The starting design was a 118-residue nanobody (VHH) modelled against a putative surface protein with fasciclin (FAS1) repeats from Jannaschia. The target sequence may represent a single domain, and both chains are numbered sequentially, without an antibody numbering scheme.

Target: MTLKALGAELCLATPTSAASLAELVRADARLSLLAAALDAAGLTGTIAQEGRFTVYAPTDDAFAALRPGLFEALLAAENRAQLTELLRYHLDDRVLTTRDLPNRVIRVQTLLDKSRICLERRGDGMVVIDANGGMAQVTEADIRADNGVLHVIDRVLVPGGIPVCEDLAD

Starting design: EVQLQESGGGLVQAGGSLRLSCAASGSIPSIDDMGWYRQAPGKQREVVAVIPFRDFPIYVDSVKGRFTISRDNAKNTVYLQMNSLKPEDTAVYYCNVARDMYSDNEEWGKGTLVTVSS

Backbone model:
């Protein structure tokens, strides 16, 4: 099967055969901890629905870099509400691609109520800045799903207050 | 730099209660993660209860329903209310603070001993 033949088959395939964000996360070996966390929080169905979503997806290495014992405690059933809050901070109910970014830092809402992240173009890449000033590099951007877009990030976004979105050009 | 002062430890009979306090002072950077860890004799330090973000506490299973963590942001103080204490809760309890869930900049208290007698 040639690359051109694969391209022709994709062009002839119906749009309904495209993978959802939930399927993309589950299929990506780098995102196994995120997939497990979404299942434990009951959020996998949210990103499986028809709609328009953005997922900022921390890698397994990003989760492994958290303080020891903390992520394991979050996975426990008694801490599901906290895990859900953390994971909602990584979701947006609209499609935000790198092409949508203006030539300035913007503050955007997440699915976590009363929360914000900052998005900044950095050269031909993008960073996500959380409420504590933590900067997550987008290592692979604009992965398309039938219900939105996936951005792979190298740091877990930690909720907090509303970030200031400081000018990082200095 | 942050200085942590713990208080409230002591000797208590099984079934009793204690309230631990930890006040943060000094040069206080942004601190959003506060919590309590413990170390029993001959064991590794383990998480007990933390508020890792947004005043949303998490607990390990062994203290579920018996311990309550809270914080007073105006006083930069975290509390641990320990009810229905058991002899297996005997440990040195340590306060820990950090900027967030990633913590190269964490600070530890000196610890306060809790002894639960049968």
């Amino acid at each position: 099967m040639t690359l051109k033949a694969l391209g022709a088959e994709l062009c002839l395939a119906t749009p309904t055969s495209a993978a959802s964000l939930a399927e993309l996360v589950r299929a990506d070996a780098r995102l196994s901890l995120l997939a497990a966390a979404l299942d434990a929080a009951g959020l996998t169905g949210t990103i499986a629905q028809e709609g328009r979503f953005t997922v900022y997806a921390p890698t397994d290495d990003a989760f492994a870099a958290l303080r020891p014992g903390l992520f394991e405690a979050l996975l426990a059933a008694e801490n599901r509400a906290q895990l859900t809050e953390l994971l909602r901070y990584h979701l947006d109910d609209r499609v935000l691609t790198t092409r949508d970014l203006p030539n300035r830092v913007i503050r955007v809402q997440t699915l976590l109520d009363k929360s914000r992240i900052c998005l900044e173009r950095r050269g031909d890449g993008m960073v996500v800045i959380d409420a504590n000033g933590g900067m997550a590099q987008v290592t692979e951007a604009d992965i398309r799903a039938d219900n939105g877009v996936l951005h792979v990030i190298d740091r877990v976004l930690v909720p907090g207050g509303i970030p200031v979105c400081e000018d990082l050009a200095d | 730099e942050v200085q942590l002062q713990e208080s409230g430890g002591g000797l208590v009979q099984a079934g009793g209660s204690l309230r631990l306090s930890c006040a943060a002072s000094g040069s206080i950077p942004s601190i959003d993660d506060m919590g309590w860890y413990r170390q029993a004799p001959g064991k590794q330090r383990e998480v007990v209860a933390v508020i890792p973000f947004r005043d949303f506490p998490i607990y390990v299973d062994s203290v579920k329903g018996r311990f309550t963590i809270s914080r007073d942001n105006a006083k930069n103080t975290v509390y641990l209310q320990m009810n229905s204490l058991k002899p297996e809760d005997t440990a040195v309890y340590y306060c820990n603070v950090a900027r967030d869930m990633y913590s190269d900049n964490e600070e530890w208290g000196k610890g306060t001993l809790v002894t639960v007698s049968s």

The binder surrounded target Arg67 with Asp33 of CDR1, framework Tyr37, and Asn96, Ala98 and Glu106 of CDR3. Its Met101 lay against a hydrophobic patch formed by target Leu66, Leu70, Leu86 and Val158, while its Asp100 and Tyr102 reached target Arg155. CDR2 ran along the target's helical face, from Leu70 to Leu86, and extended to the loop at Pro159.

All structures and changes in binding described here were computed, and none was confirmed experimentally. In each trial, a script edited the best design so far, termed the template, and the variant was compared with it.

In trial 1, Pro57Phe with Asp100Tyr was predicted to reduce binding. In CDR2, Phe57 kept the backbone hydrogen bond to target Gln82 but added no contact. In CDR3, Tyr100 still touched target Val158 but gave up the aspartate's salt bridge to Arg155 and its packing on Asn132. Neither ring appeared to offer anything in return, although their effects could not be separated. The template was kept.

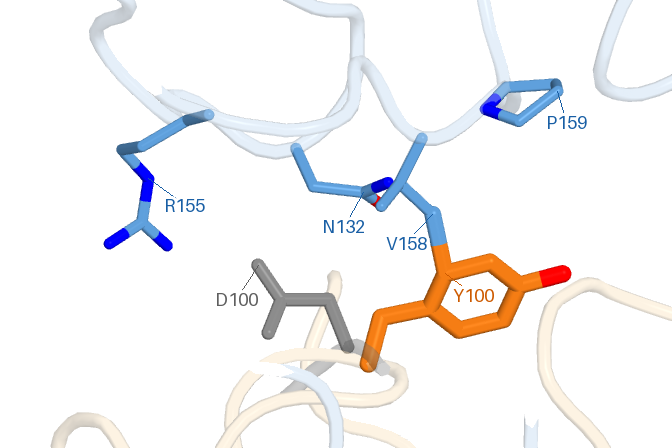
Asp100Tyr beside target Asn132, Arg155, Val158 and Pro159, with the old side chain in gray, the new one in orange and target residues in blue. Each close-up shows one of several predicted models, with close polar atoms joined by dashes; some don't hold up in repeat predictions, and the text doesn't count them.

In trial 2, introducing Arg99Lys and Tyr102His into CDR3 gave a predicted improvement. Arg99 had sat close to the like charge of target Arg155, whereas Lys99 packed on target Asn132 and hydrogen-bonded to its backbone. His102 lost the tyrosine's contacts with target Ala62 and Ala65, kept the hydrogen bond to the Val156 backbone and gained one to Arg155. Reduced repulsion and the new polar contacts may have outweighed the loss of the salt bridge from binder Asp100. Both edits were carried forward.

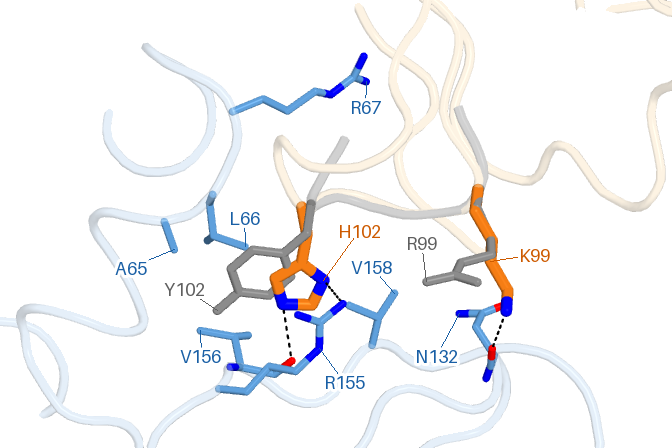
Arg99Lys and Tyr102His with target Leu66, Asn132, Arg155 and Val156.

In trial 3, the Phe56Arg, Pro57Leu and Met101Leu variant was computed to enhance affinity. Arg56 preserved the phenylalanine's packing on target Gln82 and Glu85 and added a salt bridge to Glu85, a natural partner for a long, basic side chain. Leu57 made a backbone hydrogen bond to target Gln82, which the template's proline only grazed. Leu101 left target Leu66 but still covered Leu70, Leu86 and Val158 and kept the main-chain bond to Arg67. No edit could be credited alone, and all three entered the template.

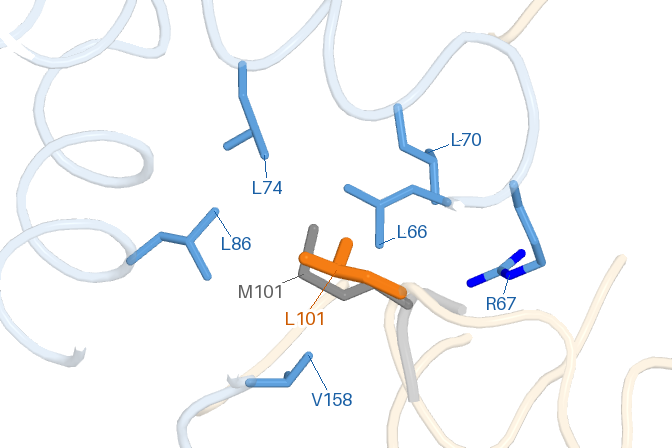
Met101Leu among target Leu66, Arg67, Leu70, Leu86 and Val158.

In trial 4, Lys99Tyr, Asp100Trp and Ser103Asp were predicted to make the binder hold the target far less tightly. In the template, these CDR3 positions had engaged target Asn132, Val158 and Arg67. The variant could not be placed reliably, so its contacts were unknown. Adjacent aromatic rings may have been too bulky for this part of the loop. The edits were discarded.

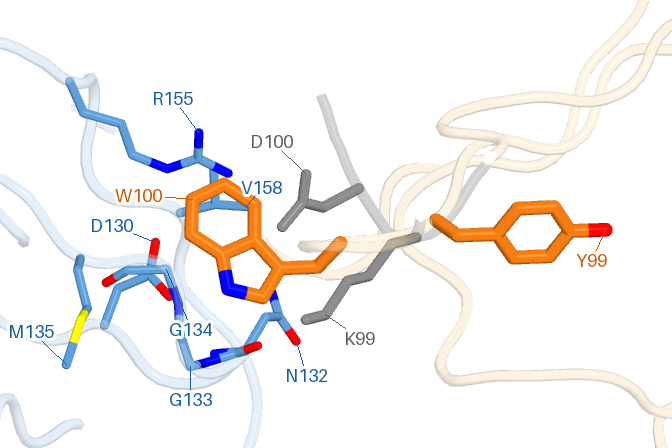
Lys99Tyr and Asp100Trp laid onto the earlier design's pose, near target Asp130, Asn132, Arg155 and Val158.

In trial 5, under Asp100Trp and Leu101Trp, predicted affinity fell sharply. Trp100 packed on target Asn132 but lost the aspartate's hydrogen bonds and its contact with Val158. Trp101 reached the same target residues as leucine, yet binder Asp33 lost its salt bridge to target Arg67 and binder Val50 left target Leu70. The large indoles may have displaced neighbouring parts of the interface. The template stood.

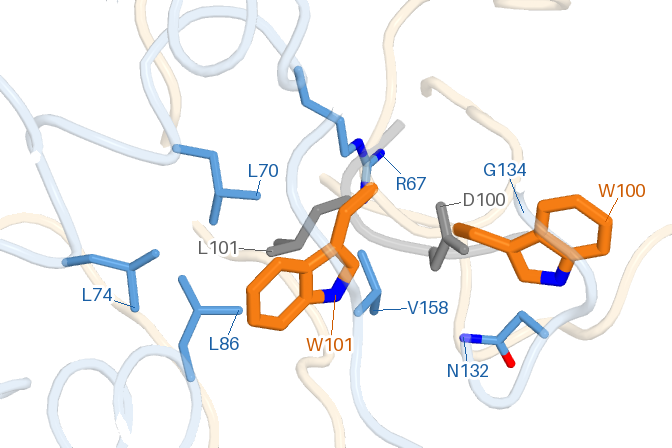
Asp100Trp and Leu101Trp with target Arg67, Leu70, Leu86, Asn132 and Val158.

In trial 6, the prediction for Ile58Leu with Glu106Ala was essentially unchanged binding. Leu58 in CDR2 stayed on target Ala73, Leu74 and Asn79, though not Gln82. Ala106 still touched target Arg67 but could not form the glutamate's salt bridge. That bridge may have been dispensable, or offset by new hydrogen bonds from binder His102 to target Arg155 and from binder Ser103 to target Ala65. Neither edit was adopted.

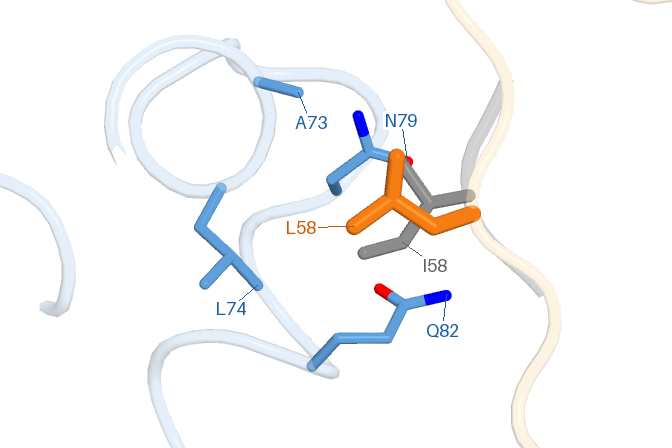
Ile58Leu against target Ala73, Leu74, Asn79 and Gln82.

In trial 7, Tyr59Arg, Asn96Asp and Leu101Ala were predicted to reduce binding greatly. Arg59 retained the backbone bond to target Asn79, and Asp96 turned a hydrogen bond with target Arg67 into a salt bridge. Ala101 kept its main-chain bond and touched target Val158, but no longer reached Leu70 or Leu86. Underfilling this hydrophobic patch was a plausible cause, although the edit was not tested alone. The variant was set aside.

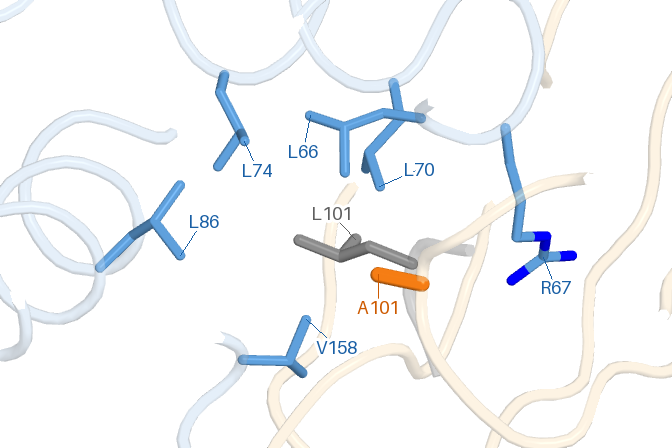
Leu101Ala facing target Arg67, Leu70, Leu86 and Val158.

In trial 8, introducing Asp33Glu alone caused a large predicted impairment. The glutamate in CDR1 kept the salt bridge to target Arg67 but not the aspartate's packing against it, and binder Asp100 lost its hydrogen bond to target Asn132. These modest changes did not fully explain the size of the effect. With charge conserved, the extra methylene presumably fitted poorly around the arginine. Asp33 was retained.

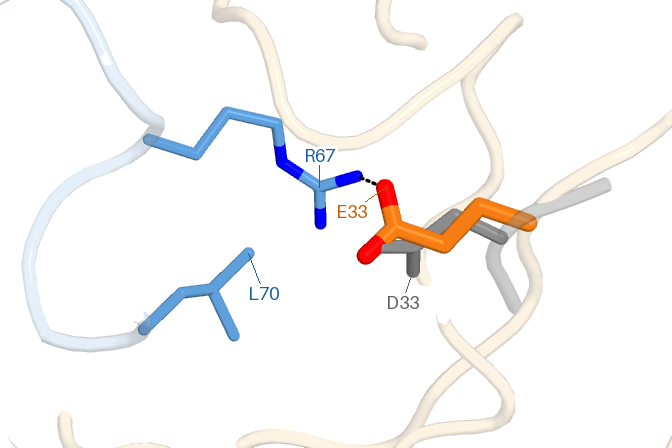
Asp33Glu beside target Arg67 and Leu70.

In trial 9, Asp32Met was computed to be an affinity-reducing edit. Asp32 in CDR1 had only brushed target Asn132, and methionine found no lasting partner. Meanwhile, binder Phe53 lost its packing on target Gln82, Leu86 and Pro159, suggesting that Asp32 acted indirectly, perhaps by supporting the neighbouring CDR2. The template was unchanged.

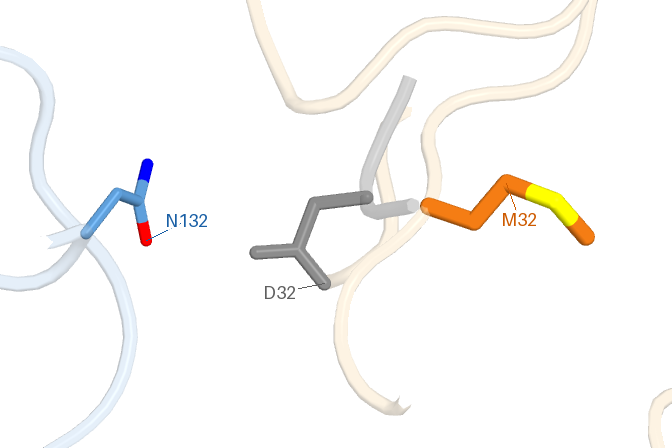
Asp32Met near target Asn132.

In trial 10, Asp33Asn, Arg54Lys and Lys99Arg were expected to loosen binding considerably. Neutral Asn33 exchanged the salt bridge with target Arg67 for a backbone hydrogen bond. Arg54 in CDR2 had packed on target Leu112, Pro159 and Gly160 and bonded to the Asp113 backbone, but lysine, lacking the broad guanidinium group, held none of these. Arg99 largely withdrew from target Asn132. Each chemically conservative edit thus cost contacts, and none was kept.

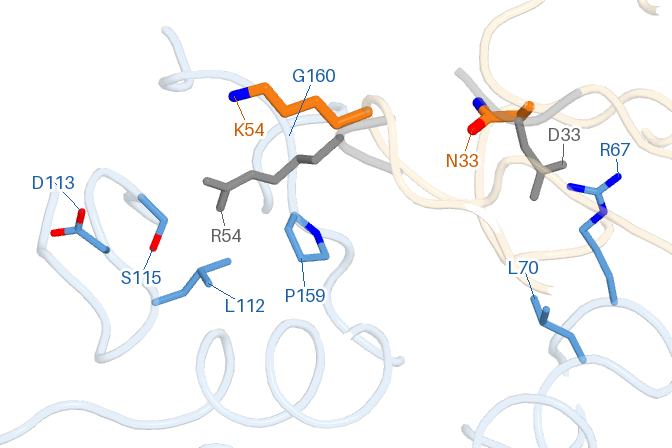
Asp33Asn and Arg54Lys with target Arg67, Leu112, Asp113, Pro159 and Gly160.

In trial 11, under Asp33Asn and Ala98His, computed affinity dropped steeply. Both original residues had packed on target Arg67, and no dependable binding pose emerged for the variant. Removing a negative charge while adding a ring beside the arginine may have spoiled its site, but there were no contacts to confirm this. The template was retained.

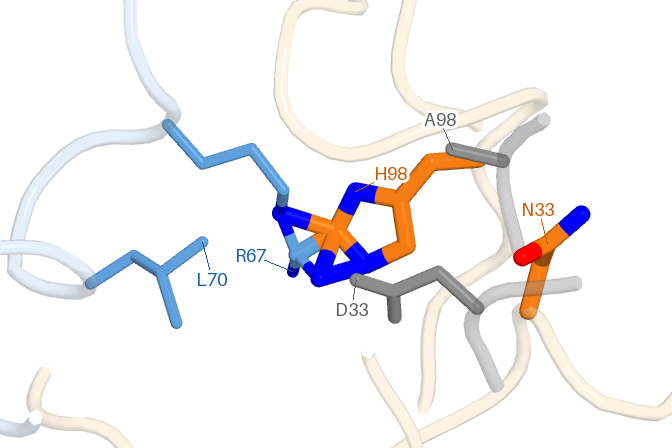
Asp33Asn and Ala98His around target Arg67 and Leu70.

In trial 12, the prediction for Asp104Tyr was much weaker binding. Asp104 in CDR3 had formed a salt bridge with target Arg155, which the tyrosine scarcely reached. Binder Val50, Asp61 and Ala98 also lost contacts with target Leu70, Glu78 and Arg67, respectively. The penalty therefore probably reflected a wider shift as well as the lost charge. The edit was rejected.

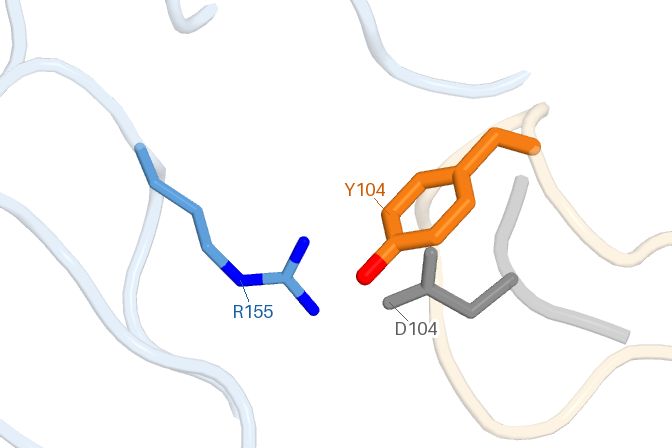
Asp104Tyr near target Arg155, with the old binder laid onto the new pose.

In trial 13, Ala98Gly was predicted to strengthen binding. Without the methyl group, this CDR3 position had little contact with target Arg67. Elsewhere, binder Asp100 traded its hydrogen bonds to target Arg67 and Asn132 for a salt bridge to Arg155, binder His102 packed on target Ala65, and framework Lys64 bonded to the backbone of target Glu78. Extra room or backbone freedom may have let the loop settle better. Gly98 joined the template.

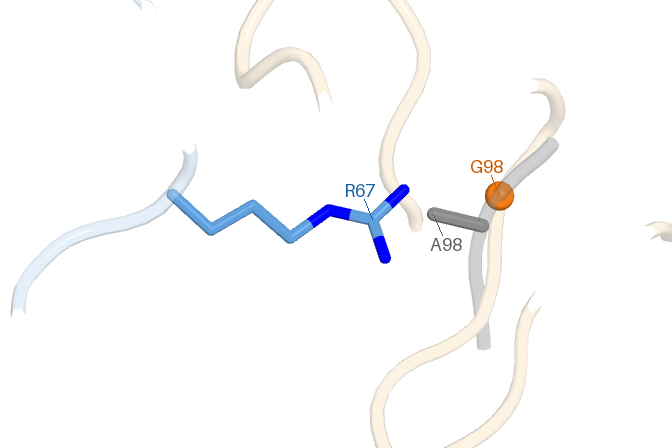
Ala98Gly next to target Arg67.

In trial 14, introducing Asp33Glu, Phe53Leu and Tyr59Thr severely impaired predicted binding. Glu33 again preserved the salt bridge to target Arg67, and Thr59 kept the backbone bond to target Asn79. Leu53 lost the phenylalanine's packing on target Leu86 and Val158 and only skimmed Pro159, suggesting that it was too small to span them. Since Asp33Glu had been costly alone, the share of the other edits was uncertain. None was carried forward.

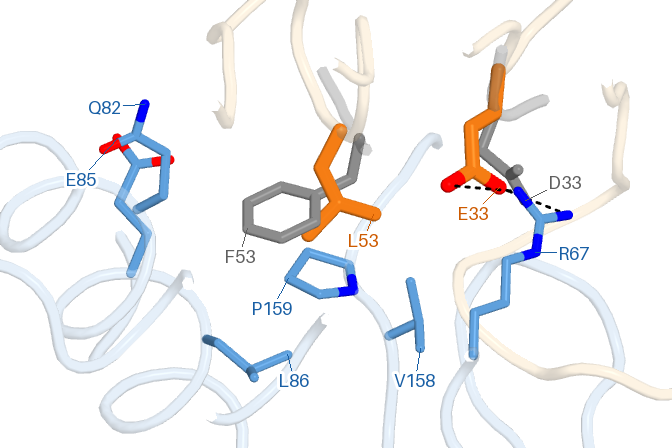
Asp33Glu and Phe53Leu with target Arg67, Leu86, Val158 and Pro159.

In trial 15, the Leu57Ser, Lys99Phe and Leu101Phe variant was computed to have far lower affinity. The original residues had contacted target Gln82, Asn132 and the Leu70 and Val158 patch, respectively, but the variant's position on the target was unresolved. As in trials 4 and 5, aromatic bulk in CDR3 was a possible cause. The template remained in place.

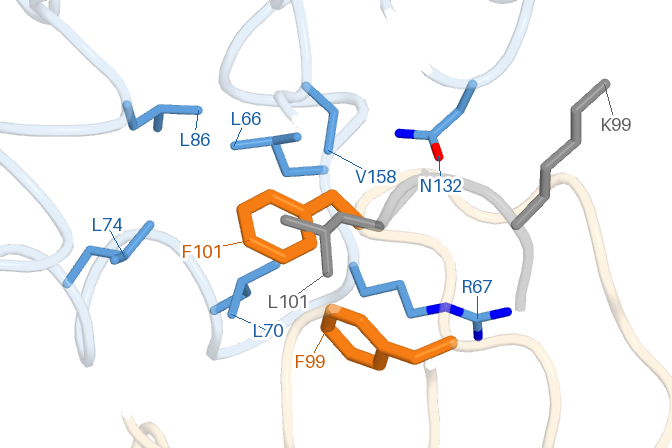
Lys99Phe and Leu101Phe with target Arg67, Leu70, Asn132 and Val158.

In trial 16, Arg54Trp was predicted to make the binder adhere much less tightly. Tryptophan abandoned the arginine's contacts with target Leu112, Asp113 and Gly160, instead hydrogen-bonding to Glu85 and packing on Val158 and Pro159. Binder Phe53 lost its hold on those last two residues and on target Leu86. The indole thus appeared to compete with its neighbour while leaving the arginine's site empty. Arg54 was kept.

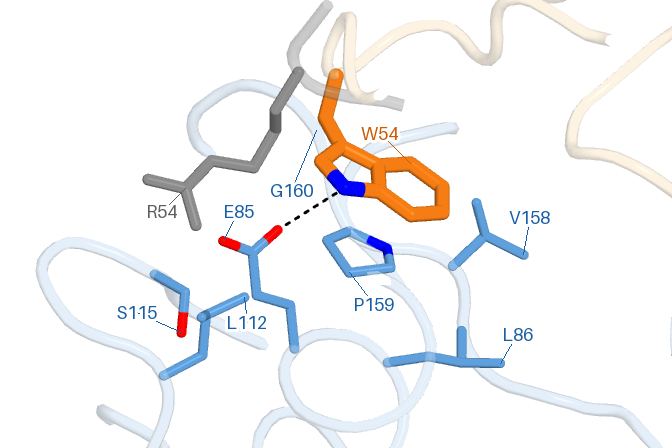
Arg54Trp among target Glu85, Leu112, Val158, Pro159 and Gly160.

In trial 17, under Ile58Leu alone, predicted affinity hardly moved. Leucine stayed on target Leu74 and Asn79 and exchanged Gln82 for Ala73. In agreement with trial 6, this surface seemed to accept either branched aliphatic side chain. The template kept Ile58.

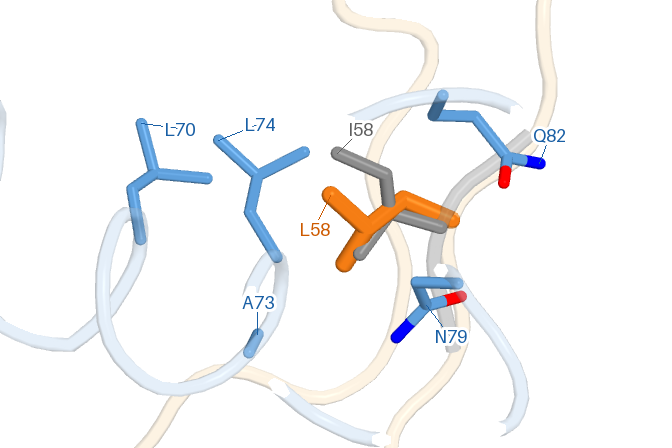
Ile58Leu with target Leu70, Ala73, Leu74, Asn79 and Gln82.

In trial 18, the prediction for His102Gln was stronger binding. Histidine had packed on target Ala65, Leu66, Arg155 and Val156, whereas glutamine touched only Arg155, and binder Asp104 lost its salt bridge. In return, binder Asp32 and Asp100 engaged target Asn132, and framework Tyr37 packed on target Pro68. The local contacts did not explain the gain, but a flexible polar side chain may have allowed better seating overall. The edit was adopted.

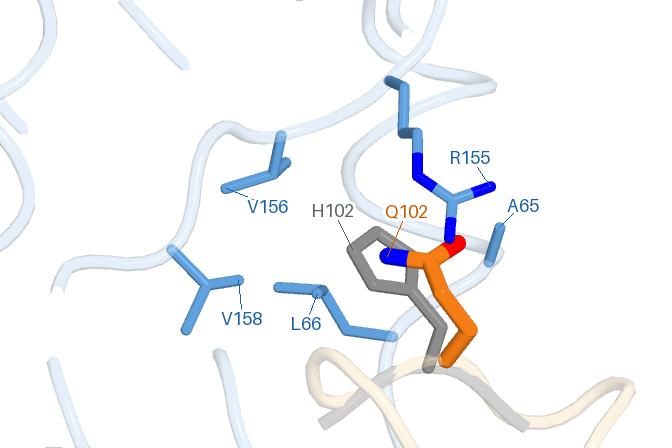
His102Gln with target Ala65, Leu66, Arg155, Val156 and Val158.

This variant was the best overall, with a confidently modelled interface and far better predicted binding than the starting design. It carried Phe56Arg, Pro57Leu, Ala98Gly, Arg99Lys, Met101Leu and Tyr102Gln.

Final design: EVQLQESGGGLVQAGGSLRLSCAASGSIPSIDDMGWYRQAPGKQREVVAVIPFRDRLIYVDSVKGRFTISRDNAKNTVYLQMNSLKPEDTAVYYCNVGKDLQSDNEEWGKGTLVTVSS

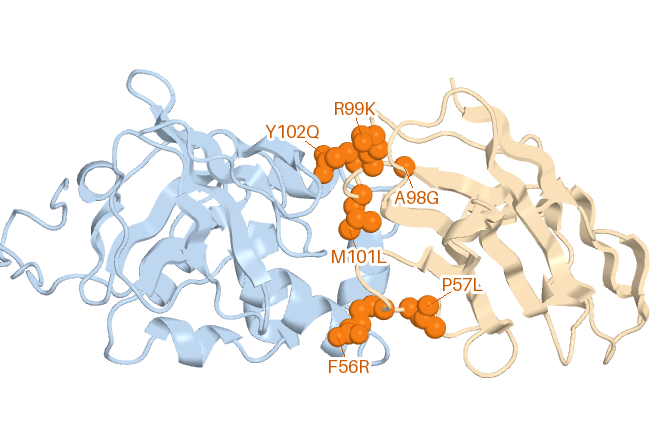
The whole final complex, with the target in pale blue, the binder in pale orange and side chains that differ from the start as orange spheres.

Overall, the predictions favored enclosing target Arg67 with a short acidic side chain at binder position 33, supported by Asn96 and Glu106, with glycine leaving room at 98. The target's hydrophobic patch at Leu70, Leu86, Val158 and Pro159 was best served by binder Phe53 and a medium-sized aliphatic residue at 101. In CDR2, they favored arginine at 54 for the target backbone near Asp113, arginine at 56 for target Glu85, and isoleucine or leucine at 58 for target Leu74. Near target Asn132 and Arg155, they favored polar binder residues: Asp32, Lys99, Asp100, Gln102 and Asp104. The evidence for positions 53, 56 and 99 to 101 came only from combined edits, and that for 96 and 106 mainly from contacts. The predictions argued against lengthening or neutralizing binder Asp33, replacing Arg54, shrinking Phe53 or Leu101, putting methionine at 32, and adding aromatic bulk at 98 to 101 or at 104.